# Substitution by substitution: a minibinder for an F420-dependent enzyme

The target is a PPOX class probable F420-dependent enzyme from Actinopolymorpha.

Target sequence: MSTVDLSTEFGAHVEKRLETDTLIWLTTVGSTGTPYPTLVWFLWTNSELLIFSQPDKPKLRHLARNQQVALNFQSNPHGGDVVVMHGVARAPAELPSEEERRIYAQKYTEGIKGLGMTYEQLAAEYSVPIRIRLEKLRGWA

Starting minibinder: MDEDADRFSLDELLDRIERLGREQGEDEPVRRIVRVVRERRARGVDVEKLRIIMAAFYRGLRRGDHEQARLAFAASIAEL

Predicted starting complex, target first:
């Protein structure tokens, strides 16, 4: 059950960006409270963000201690289209379903080709699933 | 303090990127990317568009996580 309302005008805008954007900033919190933003790929699926990380990355160690995250999309250069989200992450999370794998591979077909990889090679390298349930939306279109 | 990557040619960027990949222990993933870019150039993709993307990738490799740099690169090249 989602805790955010995507039926509002702003919520619908946020959901459109969740469906179409290919990059998002994920901020995790280090052991000293330091915010650690990283740029990641993601899939919006079953009312969660699904992100894959390489093993042994700082974000995974941060999430083991503190599951609170922030997420934001790039705004436009004039201070519009500001989308910030807060959520709770699980990592390692449940492996992707066959359908989730298919949709993710389709979403990133050209990106994976640009890396010179197959989906199977990418999935073997970015093997650690992170799933994030959204709890709060902030911003304006 | 940043190298002025914007003034390098595409060939200069590719050479520097390959060298940096070897130095950072990321030789194979970086060589795959360089191969893709060379293939795109050979197929007639605009050299200046490729140069701009590779300058950003080079800056990302020098300053950031290889994981992030590769994912950002892939999103950019997918638009071509």
């Amino acid at each position: 059950m989602s805790t955010v309302d995507l039926s509002t005008e702003f919520g619908a805008h946020v959901e459109k960006r969740l469906e179409t954007d290919t990059l998002i900033w994920l901020t995790t919190v280090g052991s000293t409270g330091t915010p650690y933003p990283t740029l990641v790929w993601f899939l919006w699926t079953n009312s969660e963000l699904l992100i894959f990380s390489q093993p042994d990355k700082p974000k995974l160690r941060h999430l083991a201690r503190n599951q609170q995250v922030a997420l934001n999309f790039q705004s436009n250069p004039h201070g519009g289209d500001v989308v910030v989200m807060h959520g709770v992450a699980r990592a390692p999370a449940e492996l992707p379903s066959e359908e989730e794998r298919r949709i993710y591979a389709q979403k990133y077909t050209e990106g994976i080709k640009g890396l010179g990889m197959t989906y199977e090679q990418l999935a073997a390298e970015y093997s650690v699933p992170i799933r994030i349930r959204l709890e709060k939306l902030r911003g304006w279109a | 303090m940043d190298e002025d990557a914007d003034r390098f040619s595409l060939d200069e960027l590719l050479d520097r990127i390959e060298r940096l990949g070897r130095e950072q222990g990321e030789d194979e993933p970086v060589r795959r990317i360089v191969r893709v870019v060379r293939e795109r150039r050979a197929r007639g993709v605009d050299v200046e568009k490729l140069r701009i993307i590779m300058a950003a990738f080079y800056r990302g490799l020098r300053r950031g996580d290889h994981e992030q740099a590769r994912l950002a690169f892939a999103a950019s090249i997918a638009e071509l």

All structures and outcomes here are computed predictions about the binding interface, not measurements.

## Round 1: R32V and I33V

For predicted binding, is R32V with I33V an upgrade or a downgrade? A large downgrade. On binder helix 3, R32 originally lies against target G116 and M117 and forms a salt bridge with target E125, while binder I33 meets target L115. The variant cannot be placed reliably, perhaps because the shorter valines fall out of reach. The starting design remains the running best.

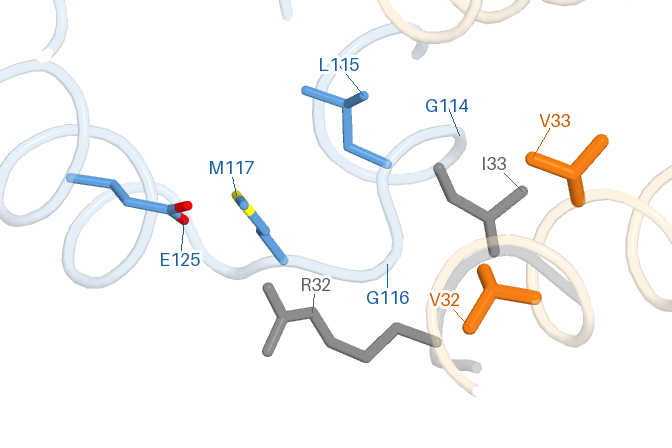
R32V and I33V near target L115, G116, M117 and E125, with old side chains gray, new ones orange and target residues blue. Throughout, dashed lines are the polar contacts of just the one model drawn; the text goes by what most predictions agree on, which may be fewer bonds.

## Round 2: A75V

Quick check on A75V: gain, loss, or wash? A predicted loss. On binder helix 5, A75 touches target L23, and valine also reaches T22 and W41. The extra contact does not pay, possibly because a branched, nonpolar side chain fits this spot poorly. Alanine stays.

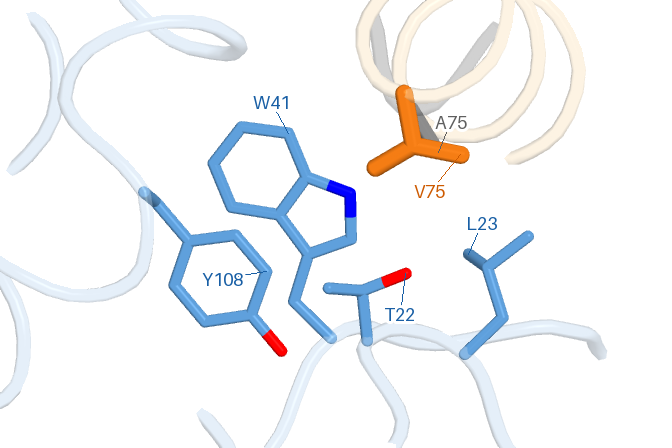
A75V beside target T22, L23 and W41.

## Round 3: L71W

Does L71W strengthen or weaken the modelled complex? It weakens it. L71, on binder helix 5, nestles against target W41 and Y126 and makes a backbone hydrogen bond to W41. Tryptophan adds target L122 but loses that bond, and binder E67 stops packing against target Q54 and K57. The bulky ring may nudge the helix aside, and it is not kept.

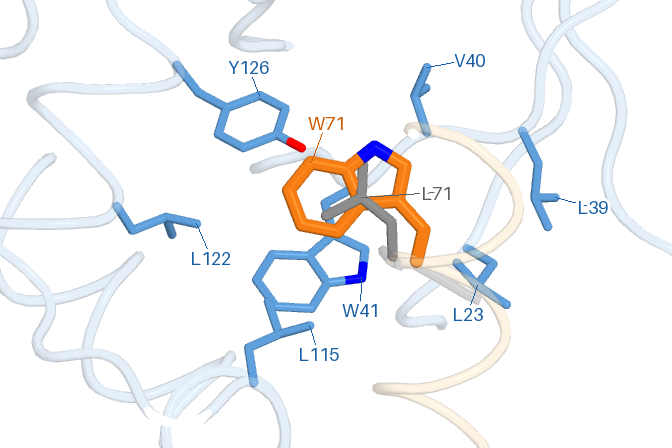
L71W among target W41, L122 and Y126.

## Round 4: E67S and A72S

Do E67S and A72S raise, lower, or preserve predicted binding? They lower it, and both are dropped. On binder helix 5, E67 forms a salt bridge with target K59, hydrogen bonds to the Q54 backbone, and rests against Q54, K57 and Y126. Serine hydrogen bonds to Q54 and Y126 but gives up the packing and charge pairing. That seems the likelier cause, since binder position 72 only grazes the target either way, but neither substitution is tested alone.

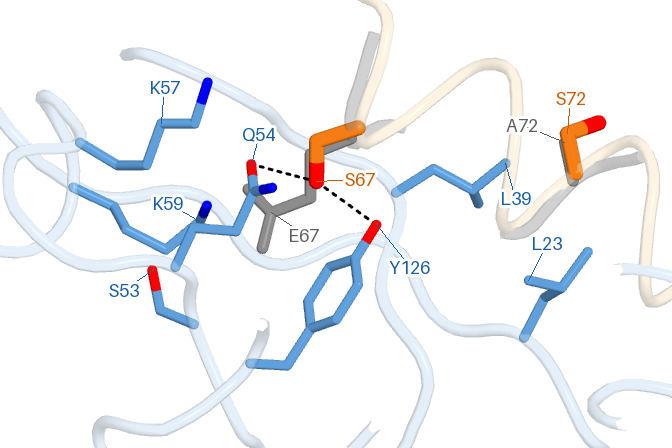
E67S and A72S with target L39, Q54, K59 and Y126.

## Round 5: V36I and L71A

How is predicted binding affected by V36I and L71A? Very negatively. V36, on binder helix 3, normally sits against target G114, but this variant finds no convincing placement and is discarded. Alanine probably leaves target W41 and Y126 poorly covered, though the larger isoleucine could share the blame.

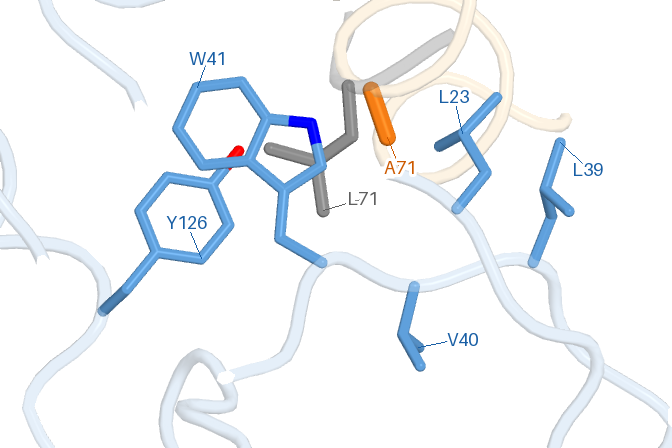
L71A facing target V40, W41 and Y126.

## Round 6: I33R and A74H

Is I33R with A74H an upgrade or a downgrade? A steep predicted downgrade, so neither is kept. Binder I33 touches target L115, and A74 on binder helix 5 tucks against target W41, G111 and L115. The variant's binding mode is uncertain. Arginine may bring unwelcome charge to a nonpolar contact, or histidine may lack room.

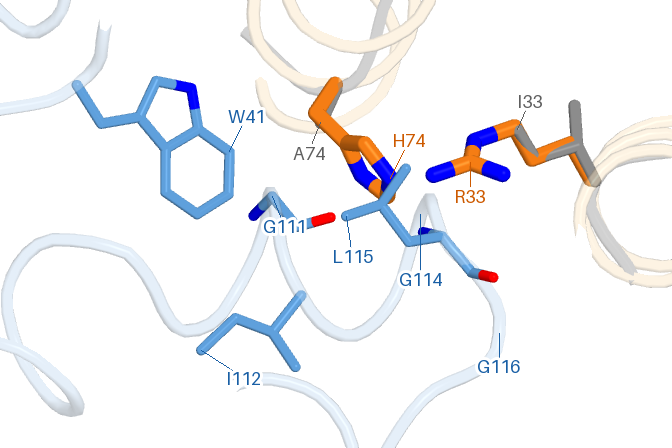
A74H and I33R, laid onto the earlier design's pose, near target W41, G111 and L115.

## Round 7: I33Y

Is I33Y a gain, a loss, or a wash? A computed loss. Tyrosine still meets target L115, while binder R32 gains a hydrogen bond to the L115 backbone and loses contact with target M117. This exchange does not clearly explain the decline. Isoleucine stays.

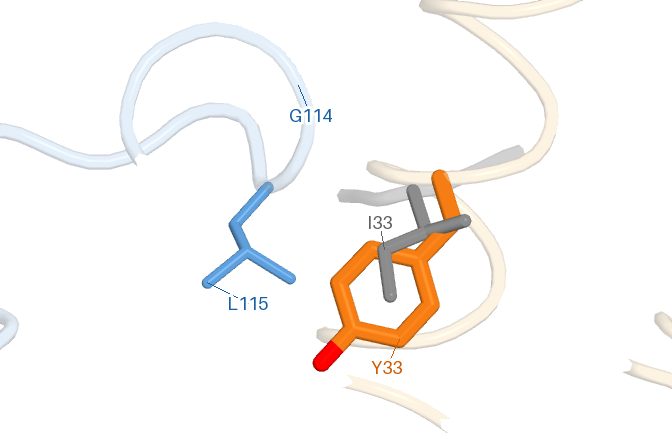
I33Y next to target G114 and L115.

## Round 8: F73R

Does F73R strengthen or weaken the predicted complex? It weakens it greatly and is rejected. F73, on binder helix 5, only brushes target G114 and L115, yet with arginine no dependable arrangement emerges. The phenylalanine may support the binder's own fold, or a charge may be costly beside this nonpolar patch.

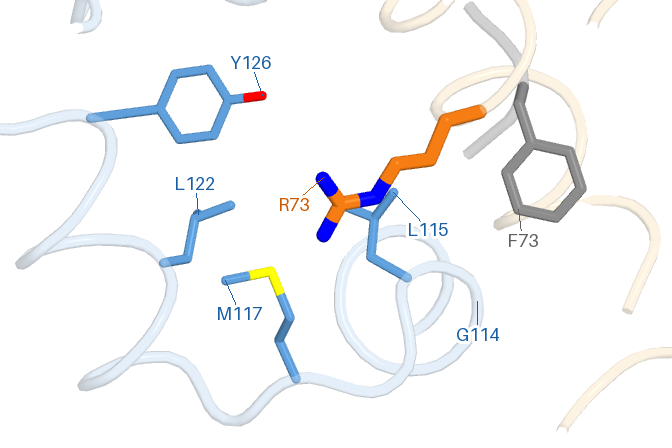
F73R, overlaid on the earlier design's pose, near target G114, L115 and M117.

## Round 9: R32Q and A75M

Do R32Q and A75M raise, lower, or preserve expected binding? They roughly preserve it. Glutamine keeps contact with target G116 but loses M117 and the E125 salt bridge. Methionine extends beyond target L23 to T22, W41 and Y108, and binder E67 gains a backbone hydrogen bond to target Y126. These changes might cancel, or each might matter little. The running best is unchanged.

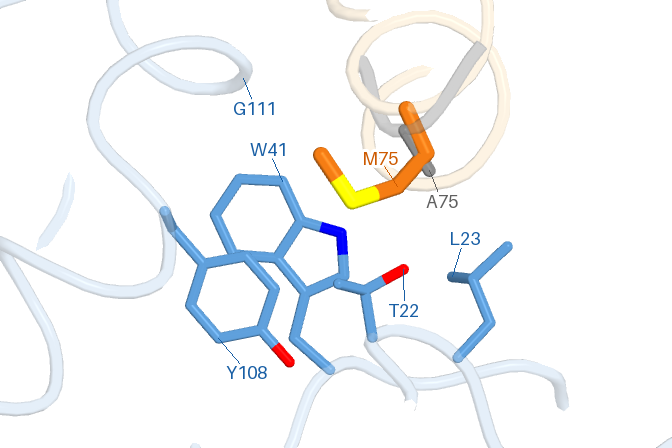
A75M with target T22, L23, W41 and Y108.

## Round 10: R32F and A72V

How do R32F and A72V affect modelled binding? Very badly, and both are discarded. The binder's position on the target becomes unclear. Phenylalanine cannot pair with target E125, and valine might crowd target L23 and L39, which binder A72 only skims. Either could be responsible.

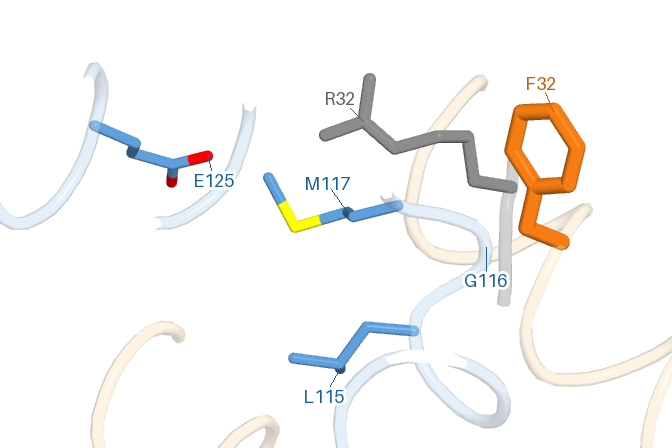
R32F near target G116, M117 and E125.

## Round 11: A75M

For predicted binding, is A75M alone an upgrade or a downgrade? Neither; it is a sideways move. Methionine again reaches target T22, L23, W41 and Y108, while binder R70 loses its salt bridge with target E125. The resemblance to round 9 suggests that R32Q matters little there. The starting design is still the running best.

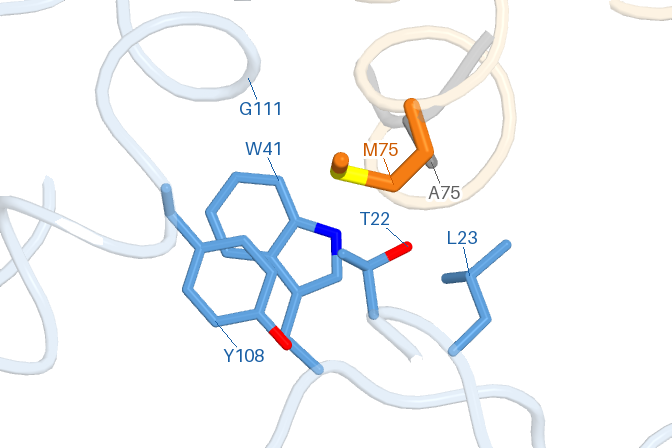
A75M beside target T22, L23, W41 and Y108.

## Round 12: L71D

Quick check on L71D: gain, loss, or wash? A heavy predicted loss, with no trustworthy model of the complex. Leucine covers the aromatic target residues W41 and Y126. Aspartate is shorter and charged, so it would probably shed water there with little in return. Leucine stays.

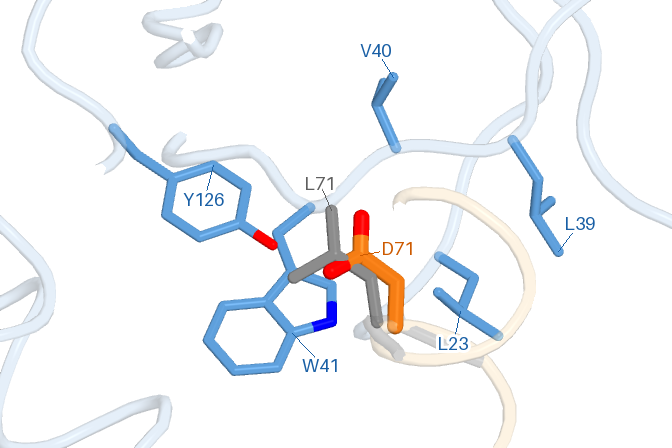
L71D facing target V40, W41 and Y126.

## Round 13: A74G

Does A74G strengthen or weaken the modelled complex? It strengthens it, and this variant becomes the running best. Alanine presses against target W41, G111 and L115, whereas glycine hardly meets them. The contacts alone do not explain the gain, and glycine usually destabilizes helices, but removing the methyl group may let helix 5 settle more comfortably.

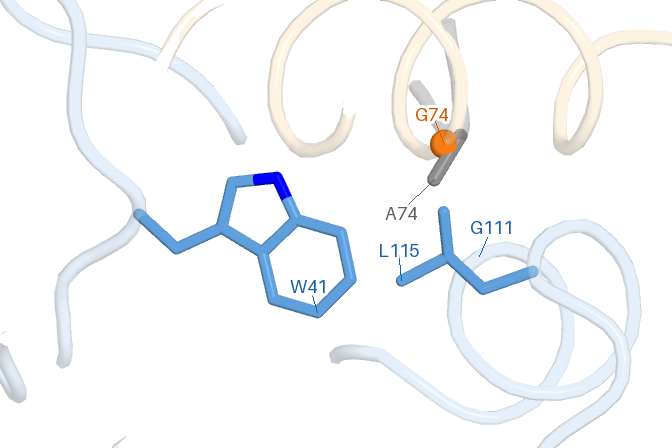
A74G opposite target W41, G111 and L115.

## Round 14: Q68P

Does Q68P raise, lower, or preserve predicted binding? It more or less preserves it, and is not adopted. Q68, on binder helix 5, lies along target T38 and L39 and hydrogen bonds to the L39 backbone. Proline makes only glancing contact, which suggests those interactions are dispensable.

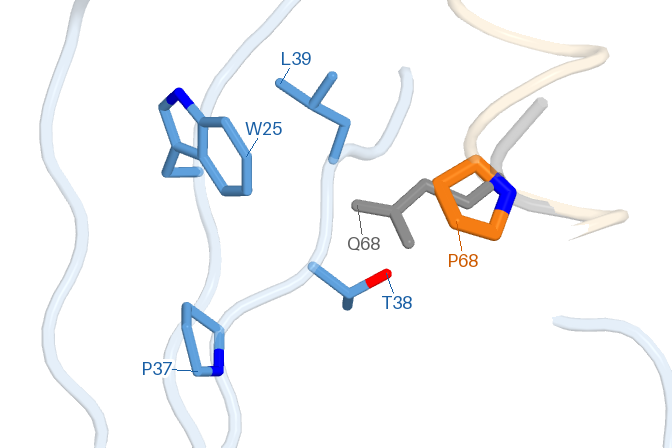
Q68P near target P37, T38 and L39.

## Round 15: D65N and E67F

How is expected binding affected by D65N and E67F? It falls sharply, and neither is kept. Binder loop position 65 loses its faint contact with target Y36. Phenylalanine rests against target S53, Q54 and Y126, and binder R70 gains a hydrogen bond to that tyrosine, but the salt bridge to target K59 and the bond to the Q54 backbone disappear. As in round 4, this points to the glutamate's value without isolating it.

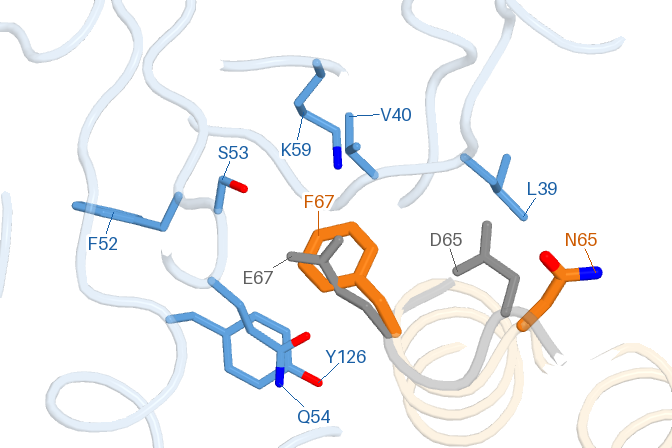
E67F and D65N with target S53, Q54, K59 and Y126.

## Round 16: E79R

Is E79R an upgrade or a downgrade? Neither, according to the prediction. This position near the end of binder helix 5 has no lasting contact with the target before or after, which probably explains why reversing its charge matters so little. Glutamate stays.

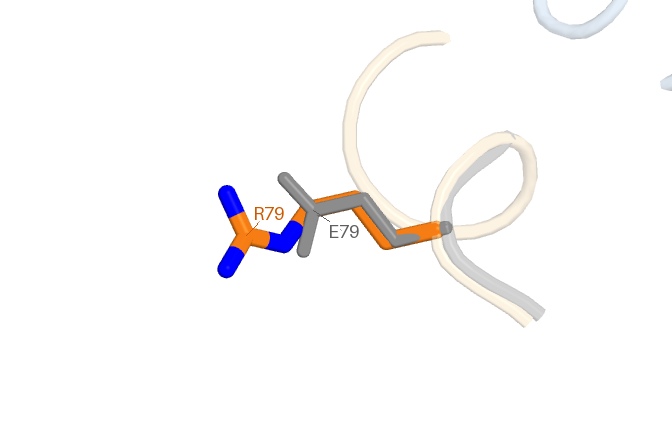
E79R, with no target residue close enough to be drawn.

## Round 17: I33K and A75L

Are I33K and A75L a gain, a loss, or a wash? A large predicted loss, and both are dropped. Binder I33 and A75 normally meet target L115 and L23 respectively, but the variant has no reliable placement. Charge at position 33 is a suspect, as in round 6, although leucine may also fit poorly.

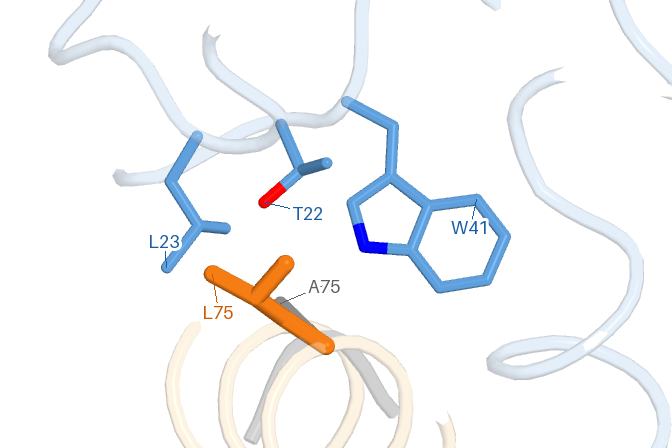
A75L, laid onto the earlier design's pose, beside target T22, L23 and W41.

## Round 18: R62E and A75S

Do R62E and A75S strengthen or weaken the predicted complex? They strengthen it, and both join the running best. Serine keeps alanine's contact with target L23 and adds hydrogen bonds to T22 and W41. Binder E67 gains a hydrogen bond to target S53 and a backbone one to Y126, while binder L71 now reaches target V40. Position 62, on binder helix 4, makes no consistent target contact in either form. Serine's small hydroxyl is therefore the more visible explanation, but the charge reversal may contribute.

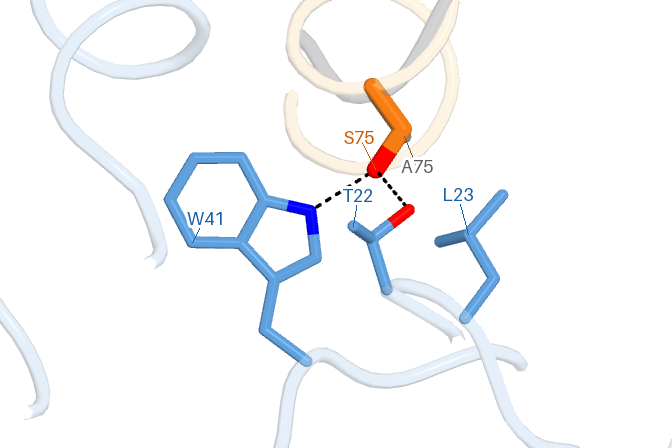
A75S with target T22, L23 and W41.

## What this target wants from a binder

The overall best design carries R62E, A74G and A75S. It is predicted to bind far better than the start, and its interface is modelled with confidence.

Final sequence: MDEDADRFSLDELLDRIERLGREQGEDEPVRRIVRVVRERRARGVDVEKLRIIMAAFYRGLERGDHEQARLAFGSSIAEL

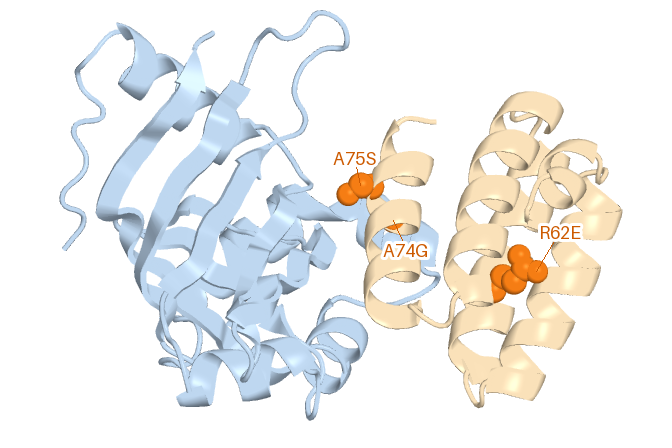
The whole final complex, with the target pale blue, the binder pale orange and the R62E, A74G and A75S sites as orange spheres.

The predictions favor an interface built on binder helix 5. Position 71 suits a medium-sized nonpolar side chain, leucine, against target V40, W41 and Y126. Position 67 appears to suit glutamate, which pairs with target K59 and hydrogen bonds to S53 and Q54. Beside target W41, the favored binder residues are small: glycine at 74 and, tested only alongside R62E, a hydrogen-bonding serine at 75.

Around this core, the nonpolar binder residues I33, V36, F73 and I77 cover target G114 and L115, while binder R70 pairs with target E125. Binder positions 68 and 79 tolerate the substitutions tried.

The predictions disfavor aspartate or tryptophan at binder position 71, arginine at 73 and tyrosine at 33. Paired substitutions also caution against replacing E67, enlarging 74 or putting a positive charge at 33. Extra contact alone is a poor guide: valine and methionine at 75 both touch more of the target than alanine does, and neither improves predicted binding.